The target is an HTH rpiR-type domain-containing protein from Rhizobium.

Target sequence: MIDISARRTAPHNYHHLNQLIASGQLDFPDQLRQVARFALANPEIVAFESSKTLATLCGVSPTSVSRFVRHVGFKDFREMKVLFQSRLREMAGPEAFSLAL

Starting nanobody, numbered sequentially along the chain: QVQLQESGGGLVQAGSSLRLACAATGSIYRIDAMGWYRQAPGKQRGMVAIISSNRLTAYADSVKGRFTISRDNAKNTVYLQMNSLKPEDTATYYCHANVQFSEYDFLDYRFYWGQGTQVTVSS

This is the structural model for those sequences.
């Protein structure tokens, strides 16, 4: 019941996510804002590292990362990683993406 | 343009210590996360340690308690103190930095890799 009313549709891509945040359509409590800021500034860490590593680097709990993922509209952290991996391909091309993996 | 220059690698005996350093130079507004990755022949490059601009740190399980990452934001330099080195730590170590070029645009960032420095630990 809460899941139906709480989960929004996931952003289509990184630019859509950034646009939703910049316009205020997607807003966060303080802990989740820390995750948002870090993720947007460090897409390669989201793309390749664990949610535990992300939580540690943001100074939040792993539960807070899970709440961020759902708050944005992703099914899980894996779906968020795919979006950020696509962003890396835009920035650096396929060869740079391979080196990062 | 930004360059990352690693130093401090070498050949050492098991149980020894090394300190790696990596300086970022160029036209930089701010460096966000910095870190060290390593790659042994035939293996994928893997995270060793990452440090955020607020000095929060994450480590690979295999190096926790032995390696310490730190940074000097005034020098745009990241360090890796490697203690109690083991043969399994043998790898090329790569510096990584996420560089921002604008105060006002999070889309104006790029990540960079150093050329790598070899660390070889003999038994």
């Amino acid at each position: 019941m809460i899941d139906i009313s709480a989960r929004r549709t996931a952003p289509h891509n990184y630019h859509h996510l950034n646009q939703l945040i910049a316009s205020g359509q997607l807003d966060f409590p303080d802990q989740l804002r820390q995750v948002a800021r870090f993720a947007l500034a460090n897409p390669e860490i989201v793309a390749f590292e664990s949610s535990k590593t992300l939580a540690t680097l943001c100074g939040v709990s792993p539960t807070s990362v899970s709440r961020f993922v759902r708050h944005v509209g992703f099914k899980d952290f894996r779906e968020m990683k795919v979006l950020f991996q696509s962003r890396l391909r835009e920035m650096a091309g396929p060869e740079a993406f391979s080196l990062a993996l | 343009q930004v360059q990352l220059q690693e130093s401090g690698g070498g050949l050492v005996q098991a149980g020894s210590s090394l300190r790696l350093a990596c300086a970022a130079t160029g036209s930089i507004y701010r460096i966000d996360a910095m870190g060290w990755y390593r790659q042994a022949p035939g293996k994928q490059r893997g995270m060793v340690a990452i440090i955020s601009s607020n000095r929060l740190t994450a480590y690979a399980d295999s190096v926790k308690g032995r390696f310490t990452i730190s940074r000097d934001n005034a020098k745009n330099t990241v360090y890796l103190q490697m203690n109690s080195l083991k043969p399994e730590d043998t790898a090329t170590y790569y510096c990584h930095a996420n560089v921002q070029f604008s105060e006002y645009d999070f889309l104006d960032y790029r990540f960079y890799w150093g050329q790598g420095t070899q660390v070889t630990v003999s038994s």

All structures and outcomes here come from comparing computed predictions, and none is measured.

## Mutant 1: A33->Q

Introduced into this binder, A33->Q is a major setback for predicted binding. In CDR1, A33 rests against target F38 and hydrogen bonds through its backbone to target N42. With glutamine, no reliable complex emerges, possibly because the longer side chain has no room.

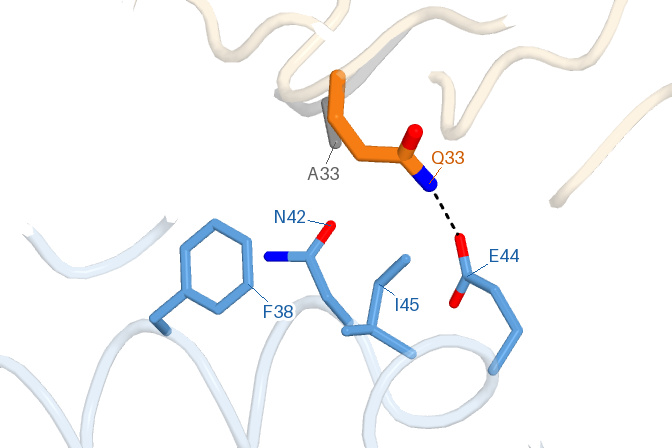
A33->Q, with the old side chain in gray, the new one in orange, and target F38, N42, E44 and I45 in blue. Only one of the repeated predictions is pictured each time, with dashes for its possible hydrogen bonds; the text follows the consensus of the predictions, so the two can differ.

## Mutant 2: I50->V

With I50->V, the binder is predicted to bind the target less readily. Both side chains at this CDR2 position touch target I45 and L57, and framework M47 gains contact with target T53. Valine is a carbon shorter, so it probably fills this hydrophobic patch less completely.

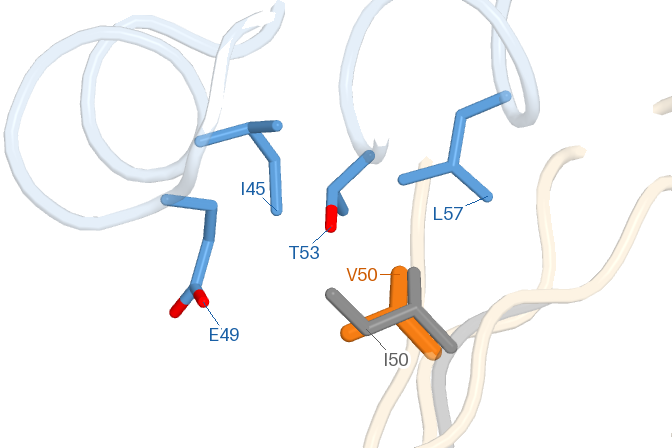
I50->V beside target I45, E49, T53 and L57.

## Mutant 3: Y109->P

Honestly, the Y109->P mutant looks like an improvement in the prediction. The CDR3 tyrosine lies against target P43 and M91 and hydrogen bonds to R87, whereas proline meets target L40, A41 and P43. Proline restricts the backbone, which may help the loop settle there. This becomes the parent, the design that further swaps build on.

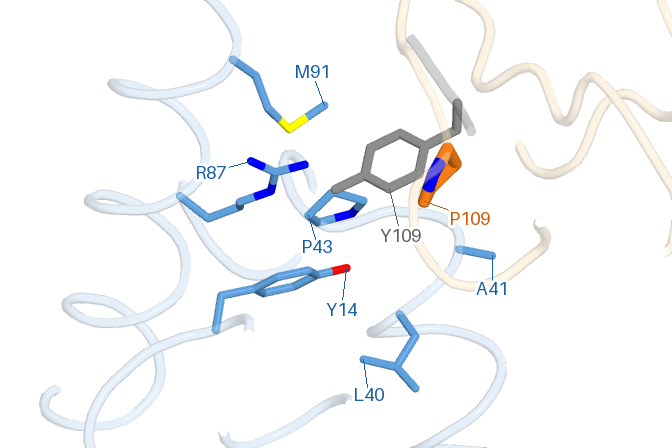
Y109->P among target L40, A41, P43, R87 and M91.

## Mutant 4: D32->N

The binder bearing D32->N is predicted to outperform the parent. In the parent's CDR1, D32 forms a salt bridge with target R37, contacts A41 and hydrogen bonds to N42. Asparagine only grazes target A41 and N42, so local contacts don't explain the gain.

Elsewhere, binder I50 reaches target E49, binder A58 meets target T56, and binder N98 hydrogen bonds to the backbone of target A41. There are losses too, including the bond from binder H96 to target E44. N32 carries forward.

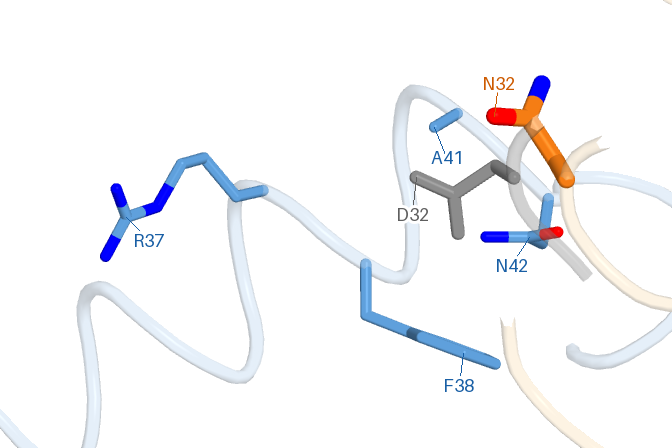
D32->N near target R37, F38, A41 and N42.

## Mutant 5: L56->N

In this binder, L56->N is a neutral change for predicted binding. The CDR2 asparagine keeps leucine's contact with target L57 and adds a hydrogen bond to its backbone. That bond may only repay the cost of taking an amide out of water. The parent keeps L56.

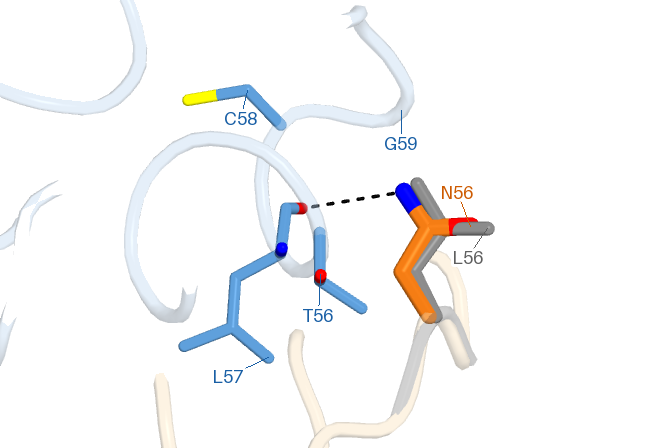
L56->N alongside target T56, L57, C58 and G59.

## Mutant 6: N98->Y

Given N98->Y, the binder is expected to bind far less readily. From CDR3, N98 hydrogen bonds to target N42, E44 and the backbone of A41. The tyrosine version has no dependable placement on the target, and a bulky ring likely cannot reproduce the small amide's bonding geometry.

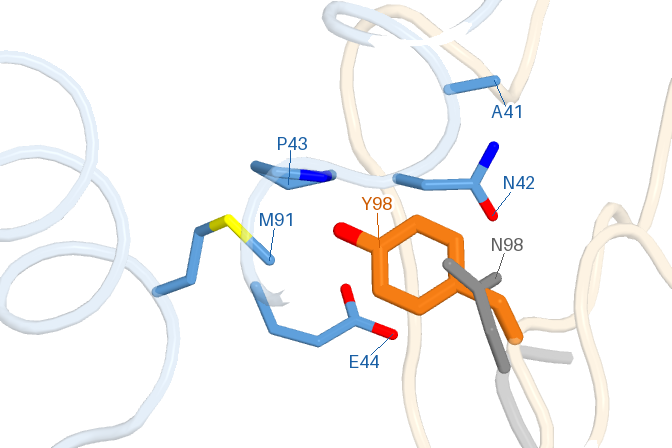
N98->Y facing target A41, N42, P43 and E44.

## Mutant 7: T57->A

The T57->A mutant looks like a wash in the model. Threonine and alanine at this CDR2 position both just brush target T56 and L57, so there seems little to lose. Binder A58 picks up target T53 without evident benefit, and the parent stands.

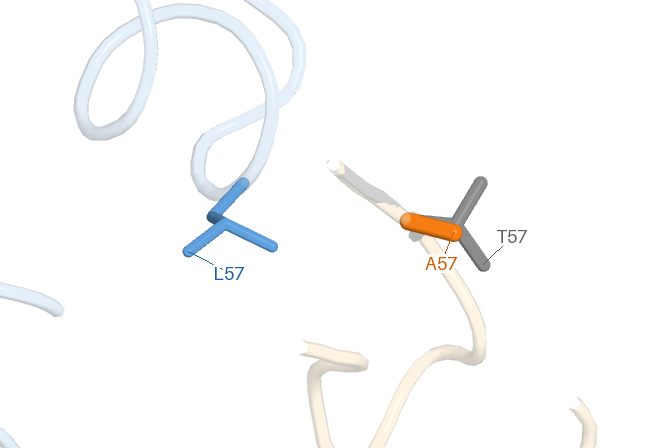
Binder T57->A next to target L57.

## Mutant 8: F111->Q

The binder bearing F111->Q underperforms the parent in the prediction. The CDR3 phenylalanine spans target E44, L88 and M91, but glutamine keeps only E44. Hydrogen bonds from binder Y37 to target E49 and from binder N98 to target A41 also go. A polar amide is presumably a poor cover for leucine and methionine.

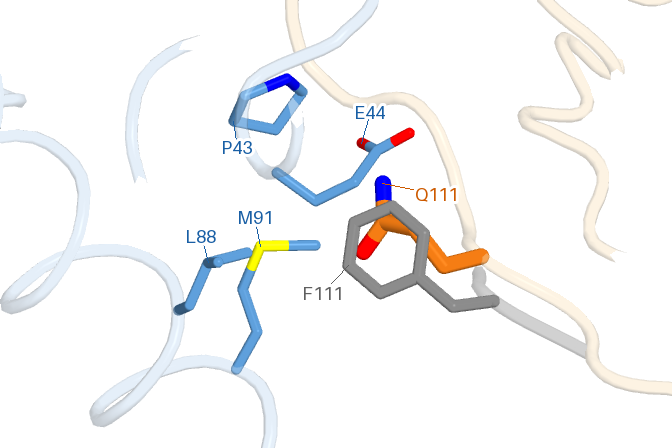
F111->Q with target P43, E44, L88 and M91.

## Mutant 9: D108->P

Introduced into CDR3, D108->P is neutral for computed binding. It trades a salt bridge with target R87 for nonpolar contact with target M91. Binder L107 loses its hold on target L40 and R87, while binder N32 gains a hydrogen bond to the backbone of target A41. The changes appear to cancel, and D108 stays.

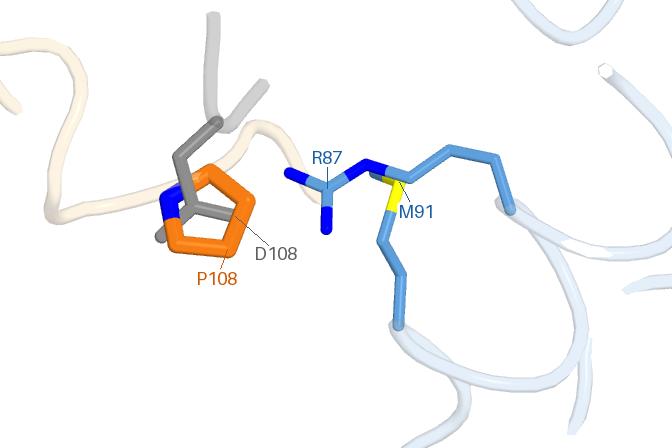
D108->P beside target R87 and M91.

## Mutant 10: P109->V

With P109->V, the binder is predicted to bind about as before. In the current parent, proline sits against target P43 and M91, while valine only skims target A41 and M91. Binder L107 and D108 also lose their links to target R87. The contacts don't explain why this costs so little, and the swap is not kept.

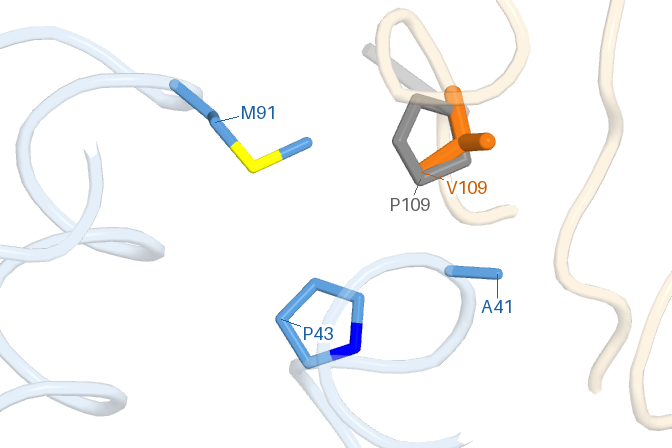
P109->V near target A41, P43 and M91.

## Mutant 11: T57->F + P109->Y + F111->R

Frankly, the modelled T57->F + P109->Y + F111->R mutant looks like a big step backward. It yields no trustworthy complex to inspect. Putting a charged arginine where binder F111 covers target L88 and M91 is a plausible cause, but the three swaps cannot be separated here.

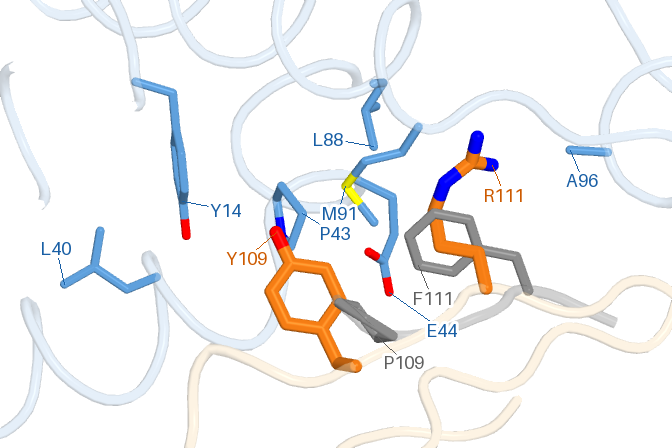
F111->R and P109->Y amid target Y14, P43, E44, L88 and M91.

## Mutant 12: S52->A

The binder bearing S52->A is predicted to perform like the parent. In CDR2, serine lightly touches target F38 and L57, and alanine settles more fully against F38. Binder N54 also gains a hydrogen bond to the backbone of target L57. Neither addition seems to count for much, so S52 stays.

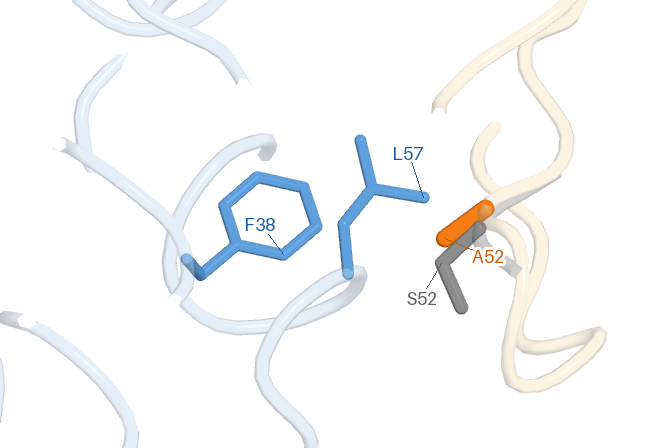
S52->A by target F38 and L57.

## Mutant 13: F106->L

Placed in this binder, F106->L is a neutral change for predicted binding. The CDR3 phenylalanine only grazes target L40 and A41, and leucine makes firmer contact with A41. Either hydrophobic side chain seems adequate here, and the parent is unchanged.

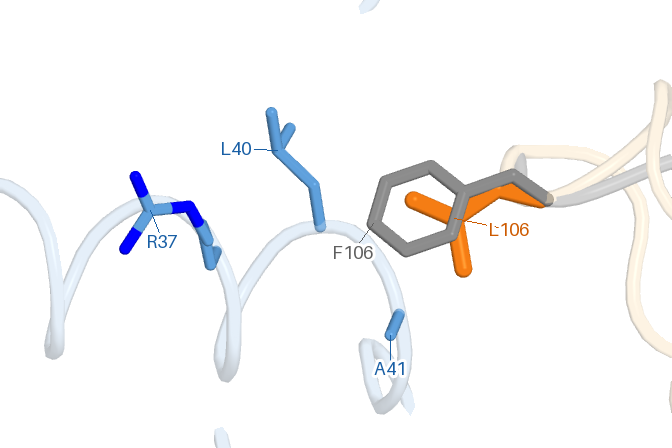
F106->L near target R37, L40 and A41.

## Mutant 14: L107->E

Carrying L107->E, the binder is expected to bind much as before. The CDR3 leucine leans on target N18 and L40, whereas glutamate hydrogen bonds to N18. Both keep a backbone hydrogen bond to target R87. The polar contact may offset the lost packing, and the parent retains L107.

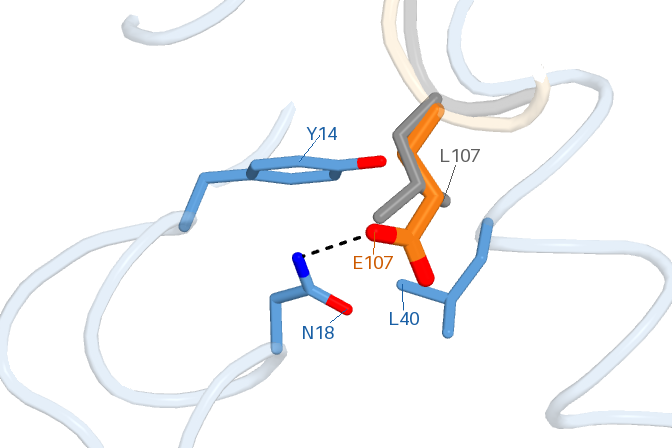
L107->E with target Y14, N18 and L40.

## Mutant 15: S52->N + F106->I + D108->T

Honestly, S52->N + F106->I + D108->T looks like a wash in the prediction. Binder N52 meets target F38 and hydrogen bonds to the backbone of target L57, and binder I106 rests on target A41, firming up faint contacts. Against that, binder T108 gives up the salt bridge to target R87, and binder A33, I50 and H96 lose contacts. Gains may balance losses, and none of the swaps is kept.

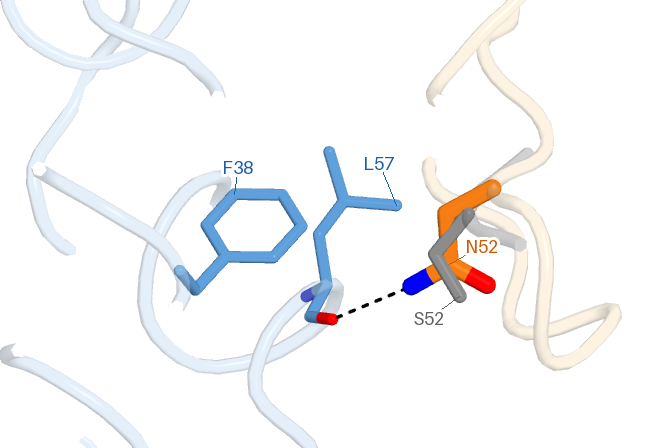
S52->N beside target F38 and L57.

## Mutant 16: F111->K

The binder bearing F111->K is predicted to fall far short of the parent. With lysine replacing the ring that covers target E44, L88 and M91, no convincing bound arrangement appears. Target E44 might seem a natural partner for a positive charge, but the hydrophobic neighbours apparently matter more, as the glutamine swap also suggests.

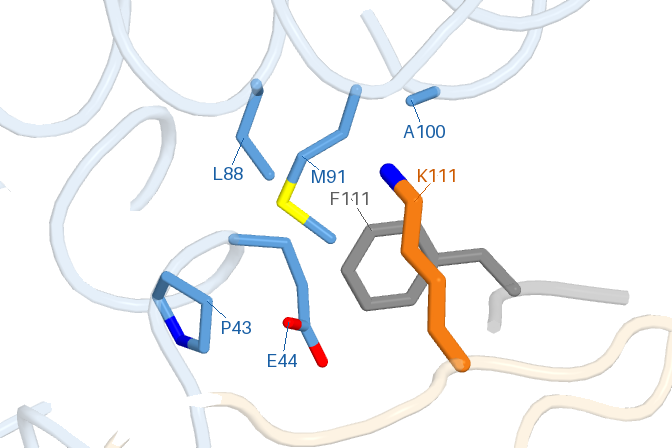
F111->K facing target P43, E44, L88 and M91.

## Mutant 17: N32->L

Introduced into CDR1, N32->L is a large setback for predicted binding. Leucine presses against target A41, where asparagine only brushes A41 and N42, so the contacts don't account for the drop. Aspartate and asparagine are both tolerated, which hints that the position needs a small polar group.

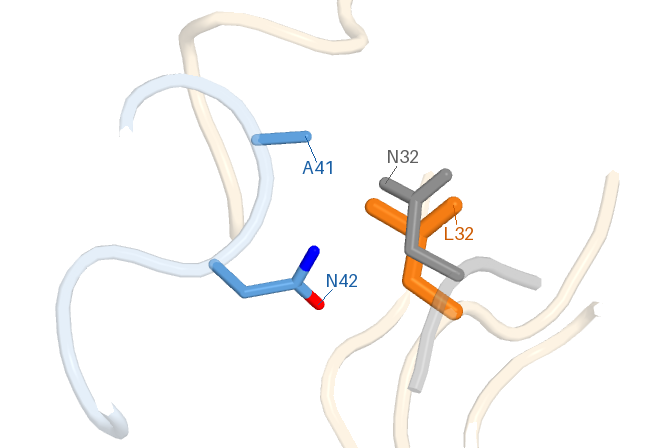
N32->L next to target A41 and N42.

## Mutant 18: R30->S + R55->G + P109->Y

With R30->S + R55->G + P109->Y, the binder is predicted to bind more readily. Positions 30 in CDR1 and 55 in CDR2 make no consistent target contact before or after. The restored Y109 keeps proline's contacts with target P43 and M91 and adds hydrogen bonds to target Y14 and R87. Binder N32 bonds to the backbone of target A41 and binder F106 settles on target L40, while binder L107 and D108 let go of target R87.

Tyrosine is tempting to credit, but it loses to proline in mutant 3, and here it arrives alongside N32 and with two arginines removed. The gain belongs to the combination, and all three swaps carry forward.

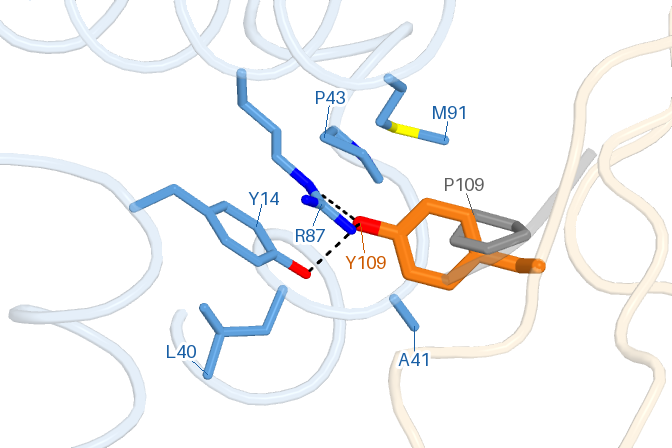
P109->Y among target Y14, P43, R87 and M91.

## Mutant 19: L56->V + T57->L + F111->A

As modelled, the L56->V + T57->L + F111->A mutant looks like a long step backward. The binder finds no reliable position on the target. Alanine is probably too small to cover target L88 and M91, though the CDR2 swaps near target L57 may contribute too. The parent stands.

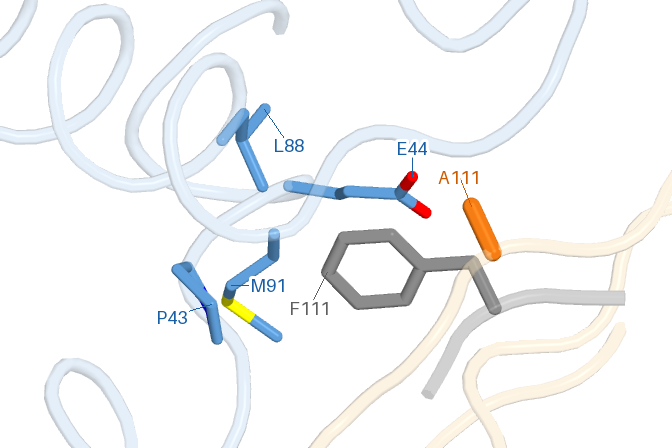
F111->A with target P43, E44, L88 and M91.

## What this target wants

The best design is mutant 18, which differs from the start by R30->S + D32->N + R55->G and is predicted to bind far better.

Final sequence: QVQLQESGGGLVQAGSSLRLACAATGSIYSINAMGWYRQAPGKQRGMVAIISSNGLTAYADSVKGRFTISRDNAKNTVYLQMNSLKPEDTATYYCHANVQFSEYDFLDYRFYWGQGTQVTVSS

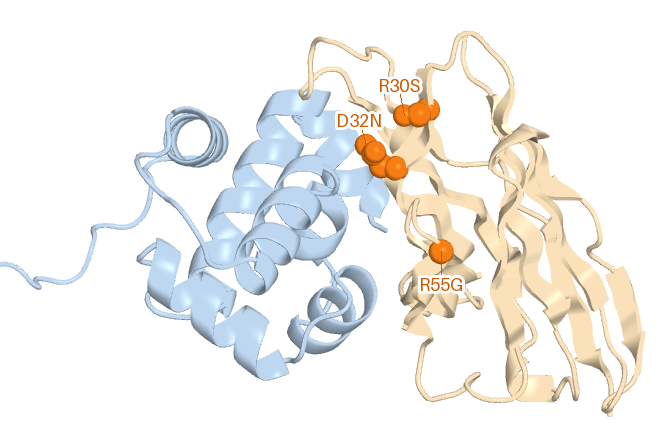
The final complex, with the target in pale blue, the binder in pale orange, and side chains that differ from the start as orange spheres.

The predictions favor hydrophobic cover on two target patches. Binder F111 supplies a large nonpolar ring for target L88 and M91, and binder I50 suits target I45 and L57 better than the shorter valine. Around target A41, N42 and E44, they favor compact binder residues: N98 for its hydrogen bonds, asparagine at 32 and a small alanine at 33.

Binder position 109 lies by target P43 and M91 and takes proline, valine or tyrosine, with a preference that may depend on the rest of the sequence. Binder positions 52, 56, 57 and 106 to 108 tolerate the single swaps tried without any gain. S30 and G55 are supported only together with Y109.

On these predictions, avoid polar or positively charged side chains at binder position 111, extra bulk at 33 or 98, leucine at 32, and trimming I50 to valine.